# Where a nanobody meets a bacterial sigma factor: mutations at the interface, one candidate at a time

The surface in question is a mostly helical patch on a bacterial RNA polymerase sigma subunit, the protein that directs the polymerase to promoters. It mixes greasy side chains with a strongly basic stretch, and nearby loops add a few acidic residues. The binder is a nanobody that covers this patch with its three CDR loops. All structures and binding verdicts here are computed, resting on a score for the modelled interface, and nothing has been measured.

Target sequence: MRAEEDRQLIEQARQGEVEAFMMLAKEYEHQIFELTYHLTANREDAADLTQETFLHAFRAIKGFRGNSSFRTWLHRIAVNLSLNFLKKRRSQNSHFEDVDRLEEEGREKELETVRKMPSPEDSSLSQEFRTNLEKVIEELPPAYRATFSLVVLEEMSHQEAARIMGCSEKTVSWRMHEIRKRLKKKLQPFLA

Starting nanobody: EVQLVESGGGLVQAGGSLRLSCAASGSTFDVRQMRWYRQAPGKQRELVASINWIDIPSYVDSVKGRFTISRDNAENTLYLQMNSLKPEDTAVYYCWDKPGLRTPATYWGQGTQVTVSS

This is the structural model for those sequences.
């Protein structure tokens, strides 16, 4: 039923109906913001990337042929923009140290508006575990961080994540294996 | 839909060992959380061991050091190695599975009987 509604709006947007596109954007905005936030760990950067994602989508919707789902197509735009942004931010950060202060501020505020990272059942350990999980994810290379977001947070199949990332399913699987190994090593001290 | 099939139960003397297996079928997720529960005659089902989605195990105090939970994510199989078994470990052991973090669905196996004689 929701897929049928999306199909109608997508076709209307492809024909140039701006209001149909805005309805689609509103439907997917939260998912895209969550994705970009988990990639950047910064509310302002995530908001900017979310806006850029929908601007790019608006300009490109006429070319959307339905070879993939609209969700997959939109996530690919968001991932590509976010990864390019992260490359640029890394280059700039090699010369500046103020980024840590901004990330901490945005991080605290954005935790109130974003779905919580996975945690164990114990609520007291859940908070410390979640905080350290977020730190480990931030330390991952951008492609691994994007893979984690798609597979774990969005619960996408390895096939769908591979289509979004522009890589093989084996690459997604290998990244998830490495991510799980690193998380186990780093997070085990915070669990009984 | 996930289906869980336990095996490996049986009769064993106190001090002995058993290894339980739980084969999971259906959709596979990287974020699967799995547990072993047990239910002794006349008692409520209780948690025995859990393994979270990043493969970190946890145990109730009564089995800590004697039981080891593990799993093979590629084969979707959960294990419970039970060593130094005691008569109070006698119960039906159940596999429990939560295949996704965002979905509330959980699944139970049919159970396998473990009987520890003195």
């Amino acid at each position: 039923m929701r897929a049928e509604e999306d199909r109608q709006l997508i076709e209307q947007a492809r024909q140039g109906e701006v209001e149909a596109f805005m309805m689609l954007a509103k439907e997917y905005e939260h998912q895209i913001f969550e994705l970009t936030y988990h990639l950047t760990a910064n509310r302002e950067d995530a908001a900017d990337l979310t806006q850029e994602t929908f601007l790019h989508a608006f300009r490109a919707i006429k070319g959307f042929r339905g070879n993939s789902s609209f969700r997959t197509w939109l996530h690919r735009i968001a991932v590509n923009l976010s990864l390019n942004f992260l490359k640029k931010r890394r280059s700039q950060n090699s010369h500046f140290e103020d980024v840590d202060r901004l990330e901490e501020e945005g991080r605290e505020k954005e935790l109130e508006t974003v779905r919580k990272m996975p945690s164990p059942e114990d609520s007291s350990l859940s908070q410390e575990f979640r905080t350290n999980l977020e730190k480990v994810i931030e330390e991952l290379p951008p492609a691994y961080r994007a893979t984690f977001s798609l597979v774990v947070l969005e619960e996408m199949s390895h096939q769908e994540a591979a289509r979004i990332m522009g890589c093989s399913e084996k690459t997604v699987s290998w990244r998830m294996h490495e991510i799980r190994k690193r998380l186990k090593k780093k997070l085990q001290p915070f669990l009984a | 839909e996930v289906q869980l099939v336990e095996s490996g139960g049986g009769l064993v003397q106190a001090g002995g060992s058993l290894r339980l297996s739980c084969a999971a079928s259906g959709s596979t997720f990287d974020v699967r959380q799995m547990r072993w529960y047990r239910q002794a005659p006349g008692k409520q089902r209780e948690l025995v061991a859990s393994i979270n989605w990043i493969d970190i195990p946890s145990y109730v105090d009564s089995v800590k050091g004697r039981f080891t939970i593990s799993r093979d994510n590629a084969e979707n199989t959960l294990y419970l190695q039970m060593n130094s078994l005691k008569p109070e470990d006698t119960a039906v052991y159940y596999c429990w599975d939560k295949p996704g973090l965002r979905t509330p669905a959980t699944y139970w196996g049919q159970g396998t009987q473990v009987t520890v004689s003195s």

Numbering runs straight along each chain, not by an antibody scheme. In the starting model, the nanobody's W53, I54 and I56 (CDR2) cover greasy parts of the target's helices, D30 (CDR1) and D55 (CDR2) meet the target's R180, and L101 (CDR3) sits by the target's P118. Each candidate below changes the current lead, and its mutations are kept only if it is predicted to bind better.

## R35K and L101N

This candidate pairs R35K in CDR1 with L101N in CDR3. It is predicted to be neutral, so the current lead stays. R35 has no steady contact in the lead, while K35 forms a salt bridge with the target's E121. L101 packs against the target's P118, and N101 gives that up but keeps the backbone hydrogen bond to E155. The new charge pair may offset the lost greasy contact.

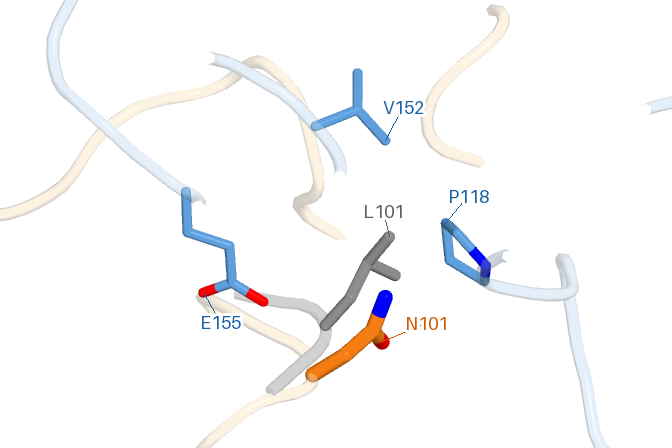
Close-up of L101N, with the old side chain gray, the new one orange and the target's P118, V152 and E155 blue. Dashes in these pictures mark polar contacts in a single prediction; a bond that most other predictions lack is treated as absent in the text.

## D55N and G100L

Here D55N in CDR2 joins G100L in CDR3. The pair is predicted to be strongly deleterious, and the lead is unchanged. D55 lies against the target's R180 and makes a backbone hydrogen bond to K184; G100 only grazes E155. The model cannot place the new residues reliably. Asparagine lacks the negative charge that suits R180, which may contribute, but the bulkier residue at 100 could be equally to blame.

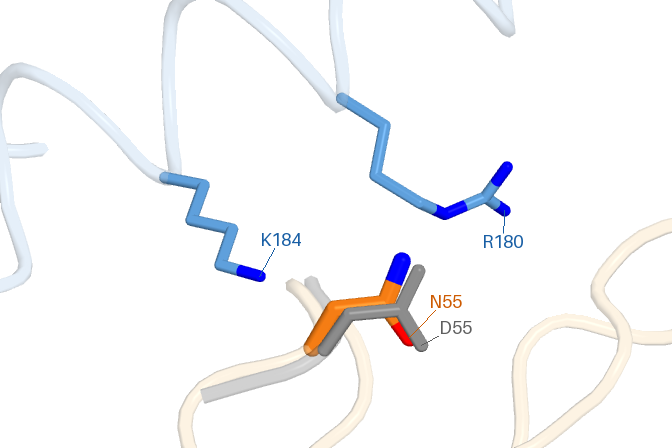
Close-up of D55N laid onto the earlier design's pose, with the target's R180 and K184.

## Q33P, D55G and S58N

Q33P in CDR1 comes with D55G and S58N in CDR2. Predicted affinity falls sharply, and the lead holds. Neither Q33 nor S58 has a steady contact to lose, whereas D55 has its place beside the target's R180. Glycine offers no side chain there, a likely part of the problem, though proline at 33 may also disturb its loop. The new pose is too uncertain to separate them.

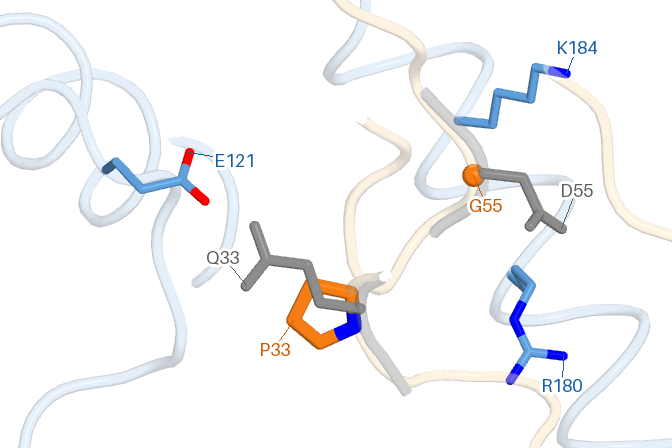
Close-up of D55G and Q33P laid onto the earlier design's pose, with the target's E121, R180 and K184.

## W53E and I56G

Both mutations, W53E and I56G, fall in CDR2. Together they are predicted to be strongly deleterious, leaving the lead in place. W53 covers the target's P118, F148, V152 and L183, and I56 reaches K184, Q188 and L191. The swap puts a charged residue where a large aromatic was and removes the second side chain entirely. Losing that much greasy surface probably explains the drop, although the shares of the two mutations are unknown.

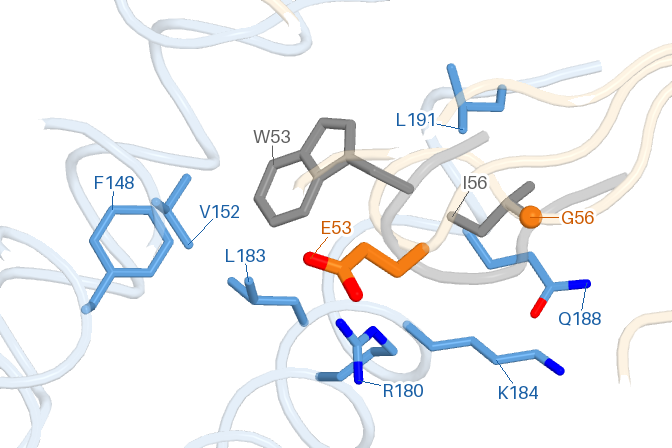
Close-up of W53E and I56G laid onto the earlier design's pose, with the target's F148, V152, R180, L183, K184, Q188 and L191.

## D55I and L101Q

D55I changes CDR2 and L101Q changes CDR3. The candidate is predicted to be deleterious, so neither mutation is carried forward. Isoleucine cannot offer the target's R180 a negative charge, and glutamine is a more polar neighbor for P118 than leucine. Either could hurt. No dependable contacts are modelled for the new residues, so this stays an inference.

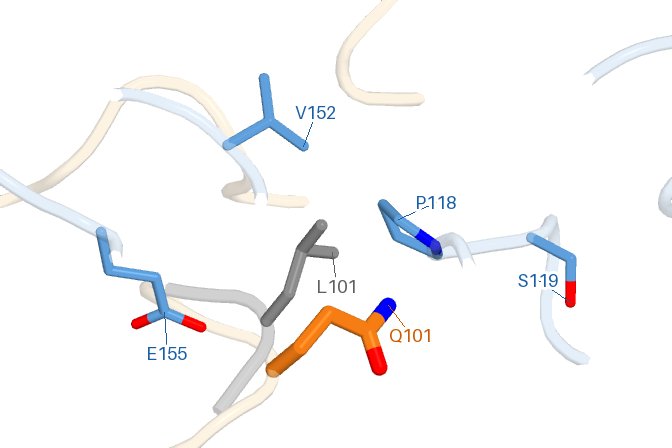
Close-up of L101Q, with the target's P118, S119, V152 and E155.

## D30Y, Q33K and L101N

Two CDR1 mutations, D30Y and Q33K, are combined with L101N in CDR3. Predicted affinity falls, and the lead remains as it was. D30 is busy in the lead: it touches the target's V151 and H158, hydrogen-bonds to H158, and forms a salt bridge with R180. Tyrosine cannot replace that salt bridge, a plausible cost. L101N was neutral in other company, so suspicion leans toward the CDR1 changes, without settling on one.

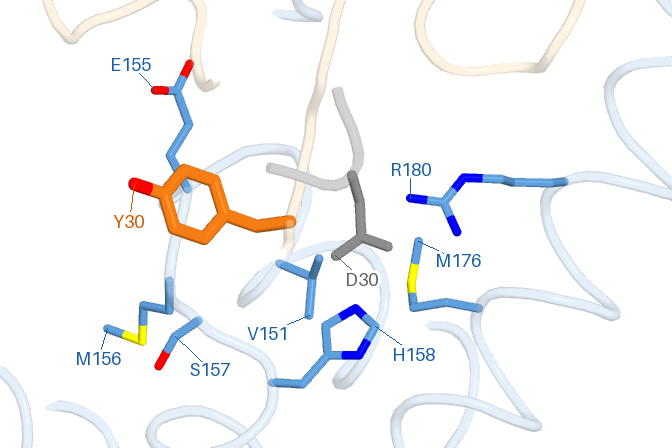
Close-up of D30Y, with the target's V151, E155, M156, S157, H158, M176 and R180.

## I54V and G100P

I54V is a small trim in CDR2, and G100P swaps glycine for proline in CDR3. The result is predicted to be strongly deleterious, and the lead survives. I54 rests on the target's R180, L183 and L187. Valine is still greasy but smaller, so it may fill that spot less well. Proline is much more rigid than glycine and could matter more; the uncertain model does not say.

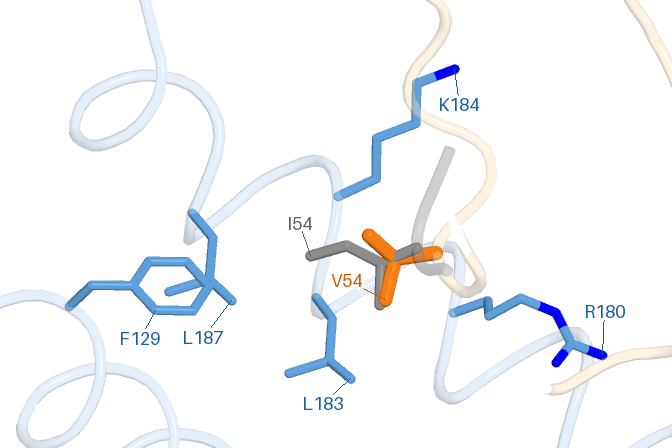
Close-up of I54V laid onto the earlier design's pose, with the target's F129, R180, L183, K184 and L187.

## I54T, D55Y and L101I

I54T and D55Y are neighbors in CDR2, while L101I sits in CDR3. Predicted affinity drops a long way, and the lead does not move. Threonine is more polar than the isoleucine that meets the target's L183 and L187, and tyrosine lacks the charge that D55 presents to R180. Those two losses are reasonable suspects. L101I keeps a greasy side chain near P118, but its own effect cannot be read here.

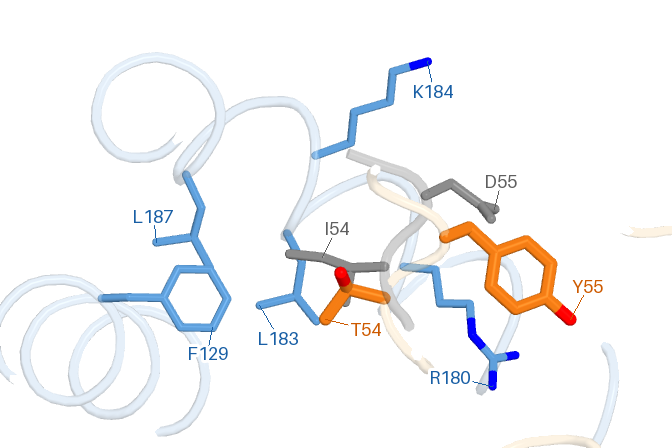
Close-up of I54T and D55Y, with the target's F129, R180, L183, K184 and L187.

## R35N, I56Y and L101F

This candidate touches all three CDRs, with R35N, I56Y and L101F. It is predicted to be deleterious, and the lead stands. R35 has no steady contact to lose. I56 meets the target's K184, Q188 and L191, and L101 meets P118. Both replacements are larger and aromatic, so they may simply fit poorly in spaces occupied by smaller side chains. The model gives no firm contacts to test that idea.

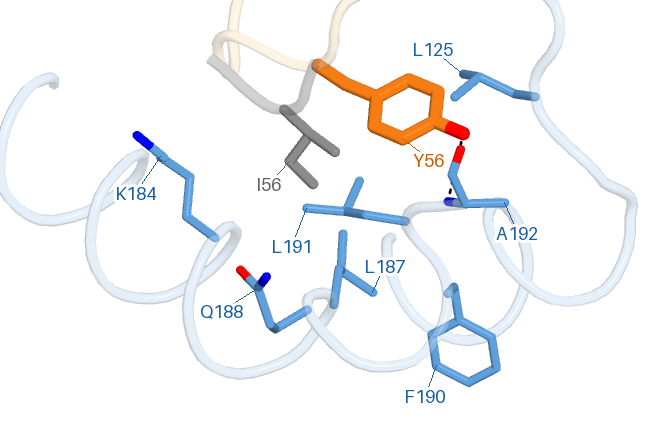
Close-up of I56Y, with the target's L125, K184, L187, Q188, F190, L191 and A192.

## V31H and L101T

V31H in CDR1 is paired with L101T in CDR3. The change is predicted to be neutral, so the lead is kept. V31 loses its contact with the target's V152, and L101 loses P118. In return, T101 keeps the backbone hydrogen bond to E155 and adds another to the same residue, while the nanobody's unchanged R32 now reaches P118 and forms a salt bridge with E155. D30 drops its backbone hydrogen bond to R180. The polar gains probably balance the losses.

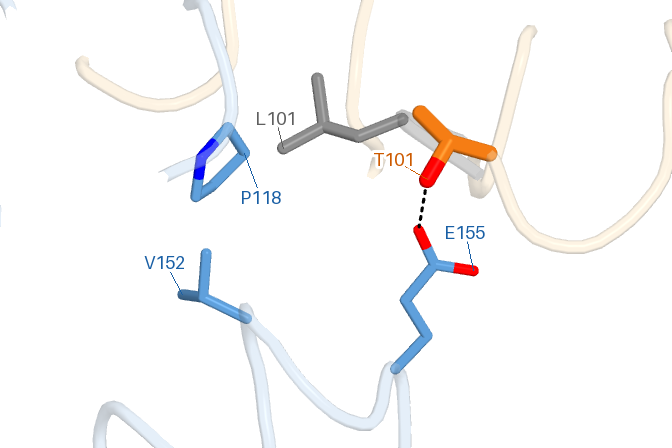
Close-up of L101T, with the target's P118, V152 and E155.

## D55S and L101S

Serine replaces both D55 in CDR2 and L101 in CDR3. The pair is predicted to be strongly deleterious, and the lead is retained. Serine is small and uncharged, so it suits neither the target's basic R180 nor the greasy contact at P118 as well as the originals. That is the likely reason, but the two sites change together and the new pose is not dependable.

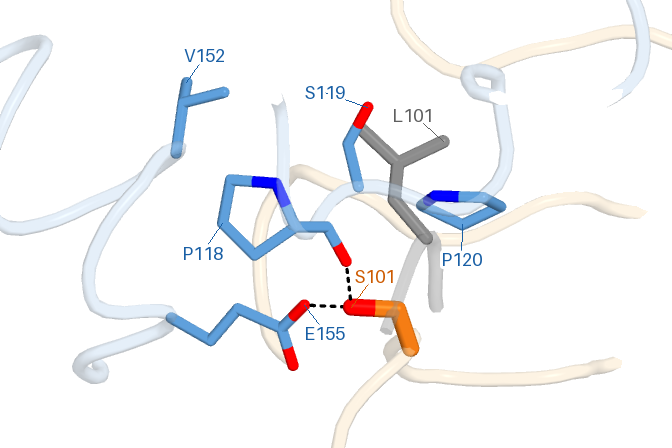
Close-up of L101S, with the target's P118, S119, P120, V152 and E155.

## Q33D and S50T

Q33D lies in CDR1 and S50T in CDR2. Together they are predicted to be beneficial, and both enter the current lead. The contacts do not explain why: neither position steadily touches the target before or after, and I54 even loses its contact with the target's R180. The gain belongs to the pair, with no credit assignable to either mutation.

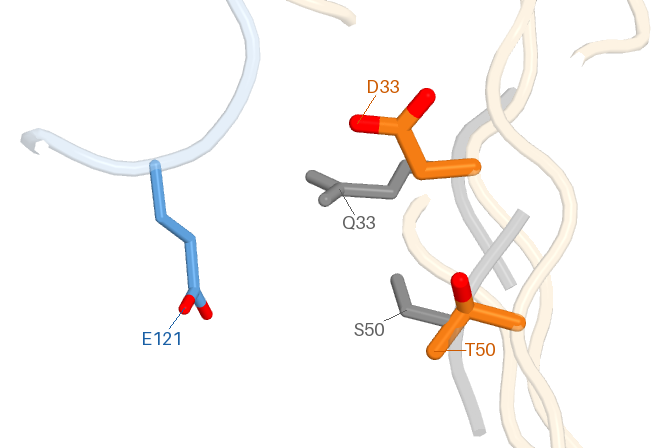
Close-up of Q33D and S50T, with the target's E121.

## F29S, D30W and K98R

F29S and D30W alter CDR1, and K98R alters CDR3. Predicted affinity rises, and all three join the lead. D30 gives up its salt bridge and hydrogen bonds, but W30 spreads over the target's F148, V151, V152, M176 and R180. S29 loses a contact with E155, and R98 only grazes E121. Elsewhere, V31 gains P118; W53 gains F129 but leaves F148 and V152; L101 loses its backbone hydrogen bond to E155. The broad aromatic contact at 30 is the likeliest source of the gain, though it was not tested alone.

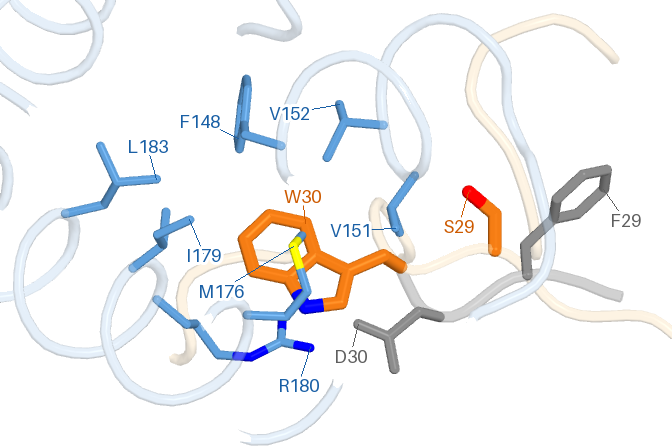
Close-up of D30W and F29S, with the target's F148, V151, V152, M176, I179, R180 and L183.

## S58K and P99L

S58K changes CDR2 and P99L changes CDR3. The combination is predicted to be beneficial and becomes the current lead. Direct contacts are slim: K58 just reaches the target's L191, and L99 touches nothing. The clearer shift is at unchanged L101, which now packs against L153 and E155 and regains its backbone hydrogen bond to E155, while R102 loses its packing on E155. P99L may help by relaxing the CDR3 loop, since leucine is less rigid than proline, but that is a guess.

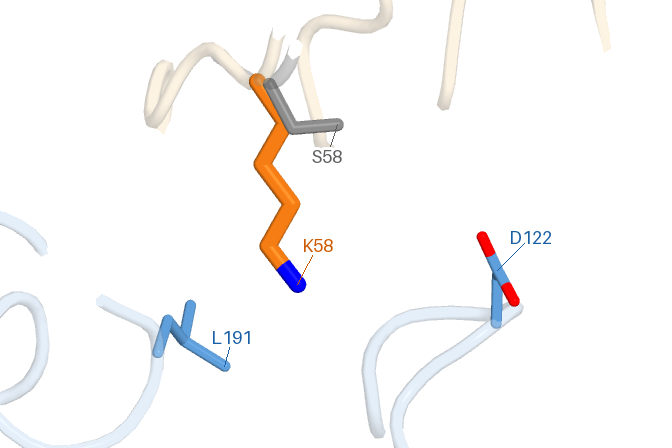
Close-up of S58K, with the target's D122 and L191.

## I54R and G100Q

I54R in CDR2 is joined by G100Q in CDR3. This is predicted to be strongly deleterious, and the lead is untouched. I54 now contacts the target's F129, R180, L183 and L187. Arginine brings a positive charge toward the already positive R180, which probably costs binding. Glutamine at 100 may add to the damage, and no reliable pose separates the two.

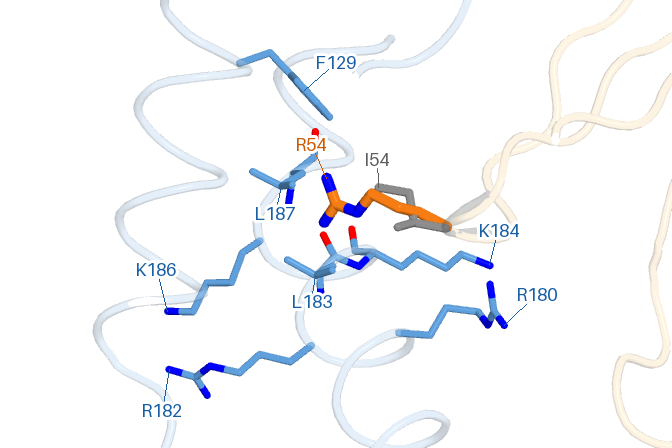
Close-up of I54R laid onto the earlier design's pose, with the target's F129, R180, R182, L183, K184, K186 and L187.

## D33Y, I56L and R98N

One mutation falls in each CDR: D33Y, I56L and R98N. Predicted affinity falls steeply, and the lead stays put. R98 has by now settled into a salt bridge with the target's E121, which uncharged asparagine cannot form. That is a sensible suspect. D33 sits near E121 with the same charge, so losing it is not an obvious cost, and I56L is a mild change on paper. The individual effects remain unknown.

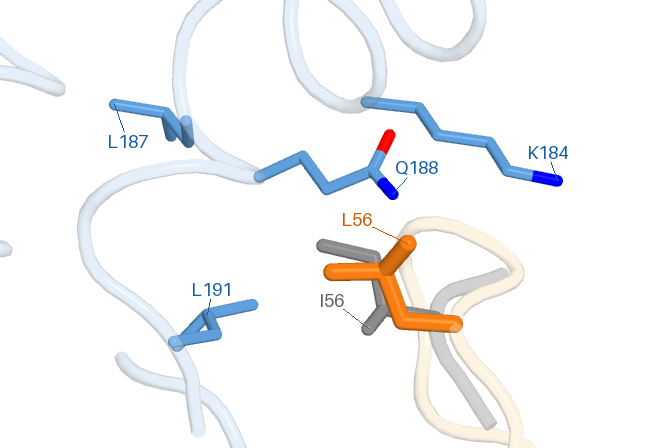
Close-up of I56L, with the target's K184, L187, Q188 and L191.

## D55S and L101S, on the newer lead

The same serine pair, D55S and L101S, returns in a changed background. It is again predicted to be strongly deleterious, and the lead is kept. D55 still meets the target's R180, and L101 now touches P118, L153 and E155. Small, polar serine likely gives up much of both contacts. The improved surroundings do not rescue the pair, but neither site is isolated.

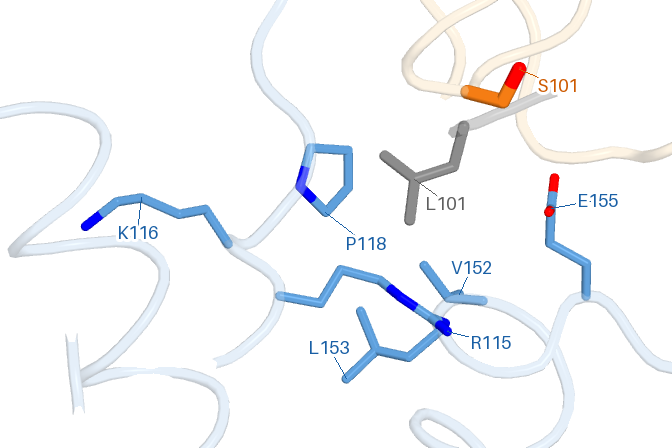
Close-up of L101S laid onto the earlier design's pose, with the target's R115, K116, P118, V152, L153 and E155.

## R98K and R102K

Both mutations, R98K and R102K, swap one basic residue for another in CDR3. The candidate is predicted to be neutral, so the lead does not change. K98 loses the salt bridge to the target's E121. K102 loses one to E34, but also leaves the like-charged R115 and packs on E155 instead; L101 lets go of E155. Keeping positive charge near these acidic residues may be enough to hold predicted affinity level.

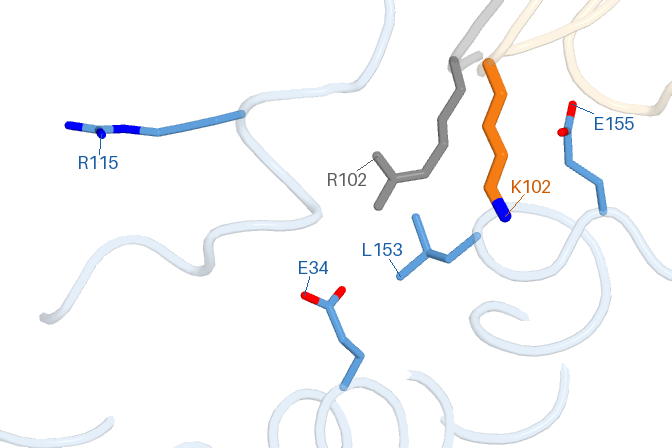
Close-up of R102K, with the target's E34, R115, L153 and E155.

## The final design

The overall best is the candidate that added S58K and P99L, on top of Q33D, S50T, F29S, D30W and K98R. Its predicted affinity is far above that of the starting design, with only moderate confidence in the modelled interface.

Final nanobody: EVQLVESGGGLVQAGGSLRLSCAASGSTSWVRDMRWYRQAPGKQRELVATINWIDIPKYVDSVKGRFTISRDNAENTLYLQMNSLKPEDTAVYYCWDRLGLRTPATYWGQGTQVTVSS

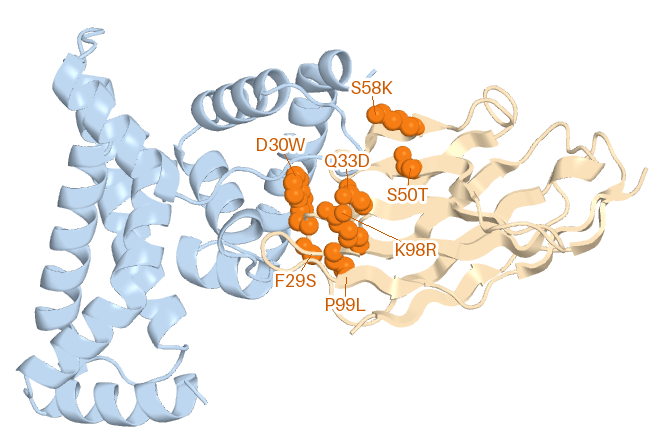
The whole final complex, with the target pale blue, the binder pale orange and the side chains that differ from the start as orange spheres.

## What this target wants from a binder

The predictions favor a greasy core built from CDR1 and CDR2. Position 30 does well with tryptophan, which covers the target's F148, V151, V152 and M176; tyrosine appears only in a losing combination, so an aromatic ring alone may not be enough. W53 and I54 are best left large and greasy. At 54, valine, threonine and arginine all come with steep predicted losses, and at 56 glycine, tyrosine and leucine all come with losses too, so isoleucine is the safe choice at both. Each was tested alongside other mutations.

Beside that core, the target's R180 favors an acidic partner. D55 fills that role, and asparagine, glycine, isoleucine, tyrosine and serine all appear in losing candidates, though never alone.

CDR3 handles the edge. L101 favors a greasy side chain near P118 and L153, yet asparagine and threonine are each tolerated in a neutral pair, so the position has some give. Basic residues at 98 and 102 suit the target's E121 and E34, with lysine an acceptable stand-in when both change together. R35 can also pair with E121, and lysine there is tolerated.

What to avoid, on this evidence, is polar or shrunken side chains in the CDR2 core, added positive charge near R180, and any replacement of G100, since leucine, proline and glutamine there all accompany large predicted losses. The helpful changes at 29, 33, 50, 58 and 99 are best treated as parts of their combinations, because the contacts do not show what each one does.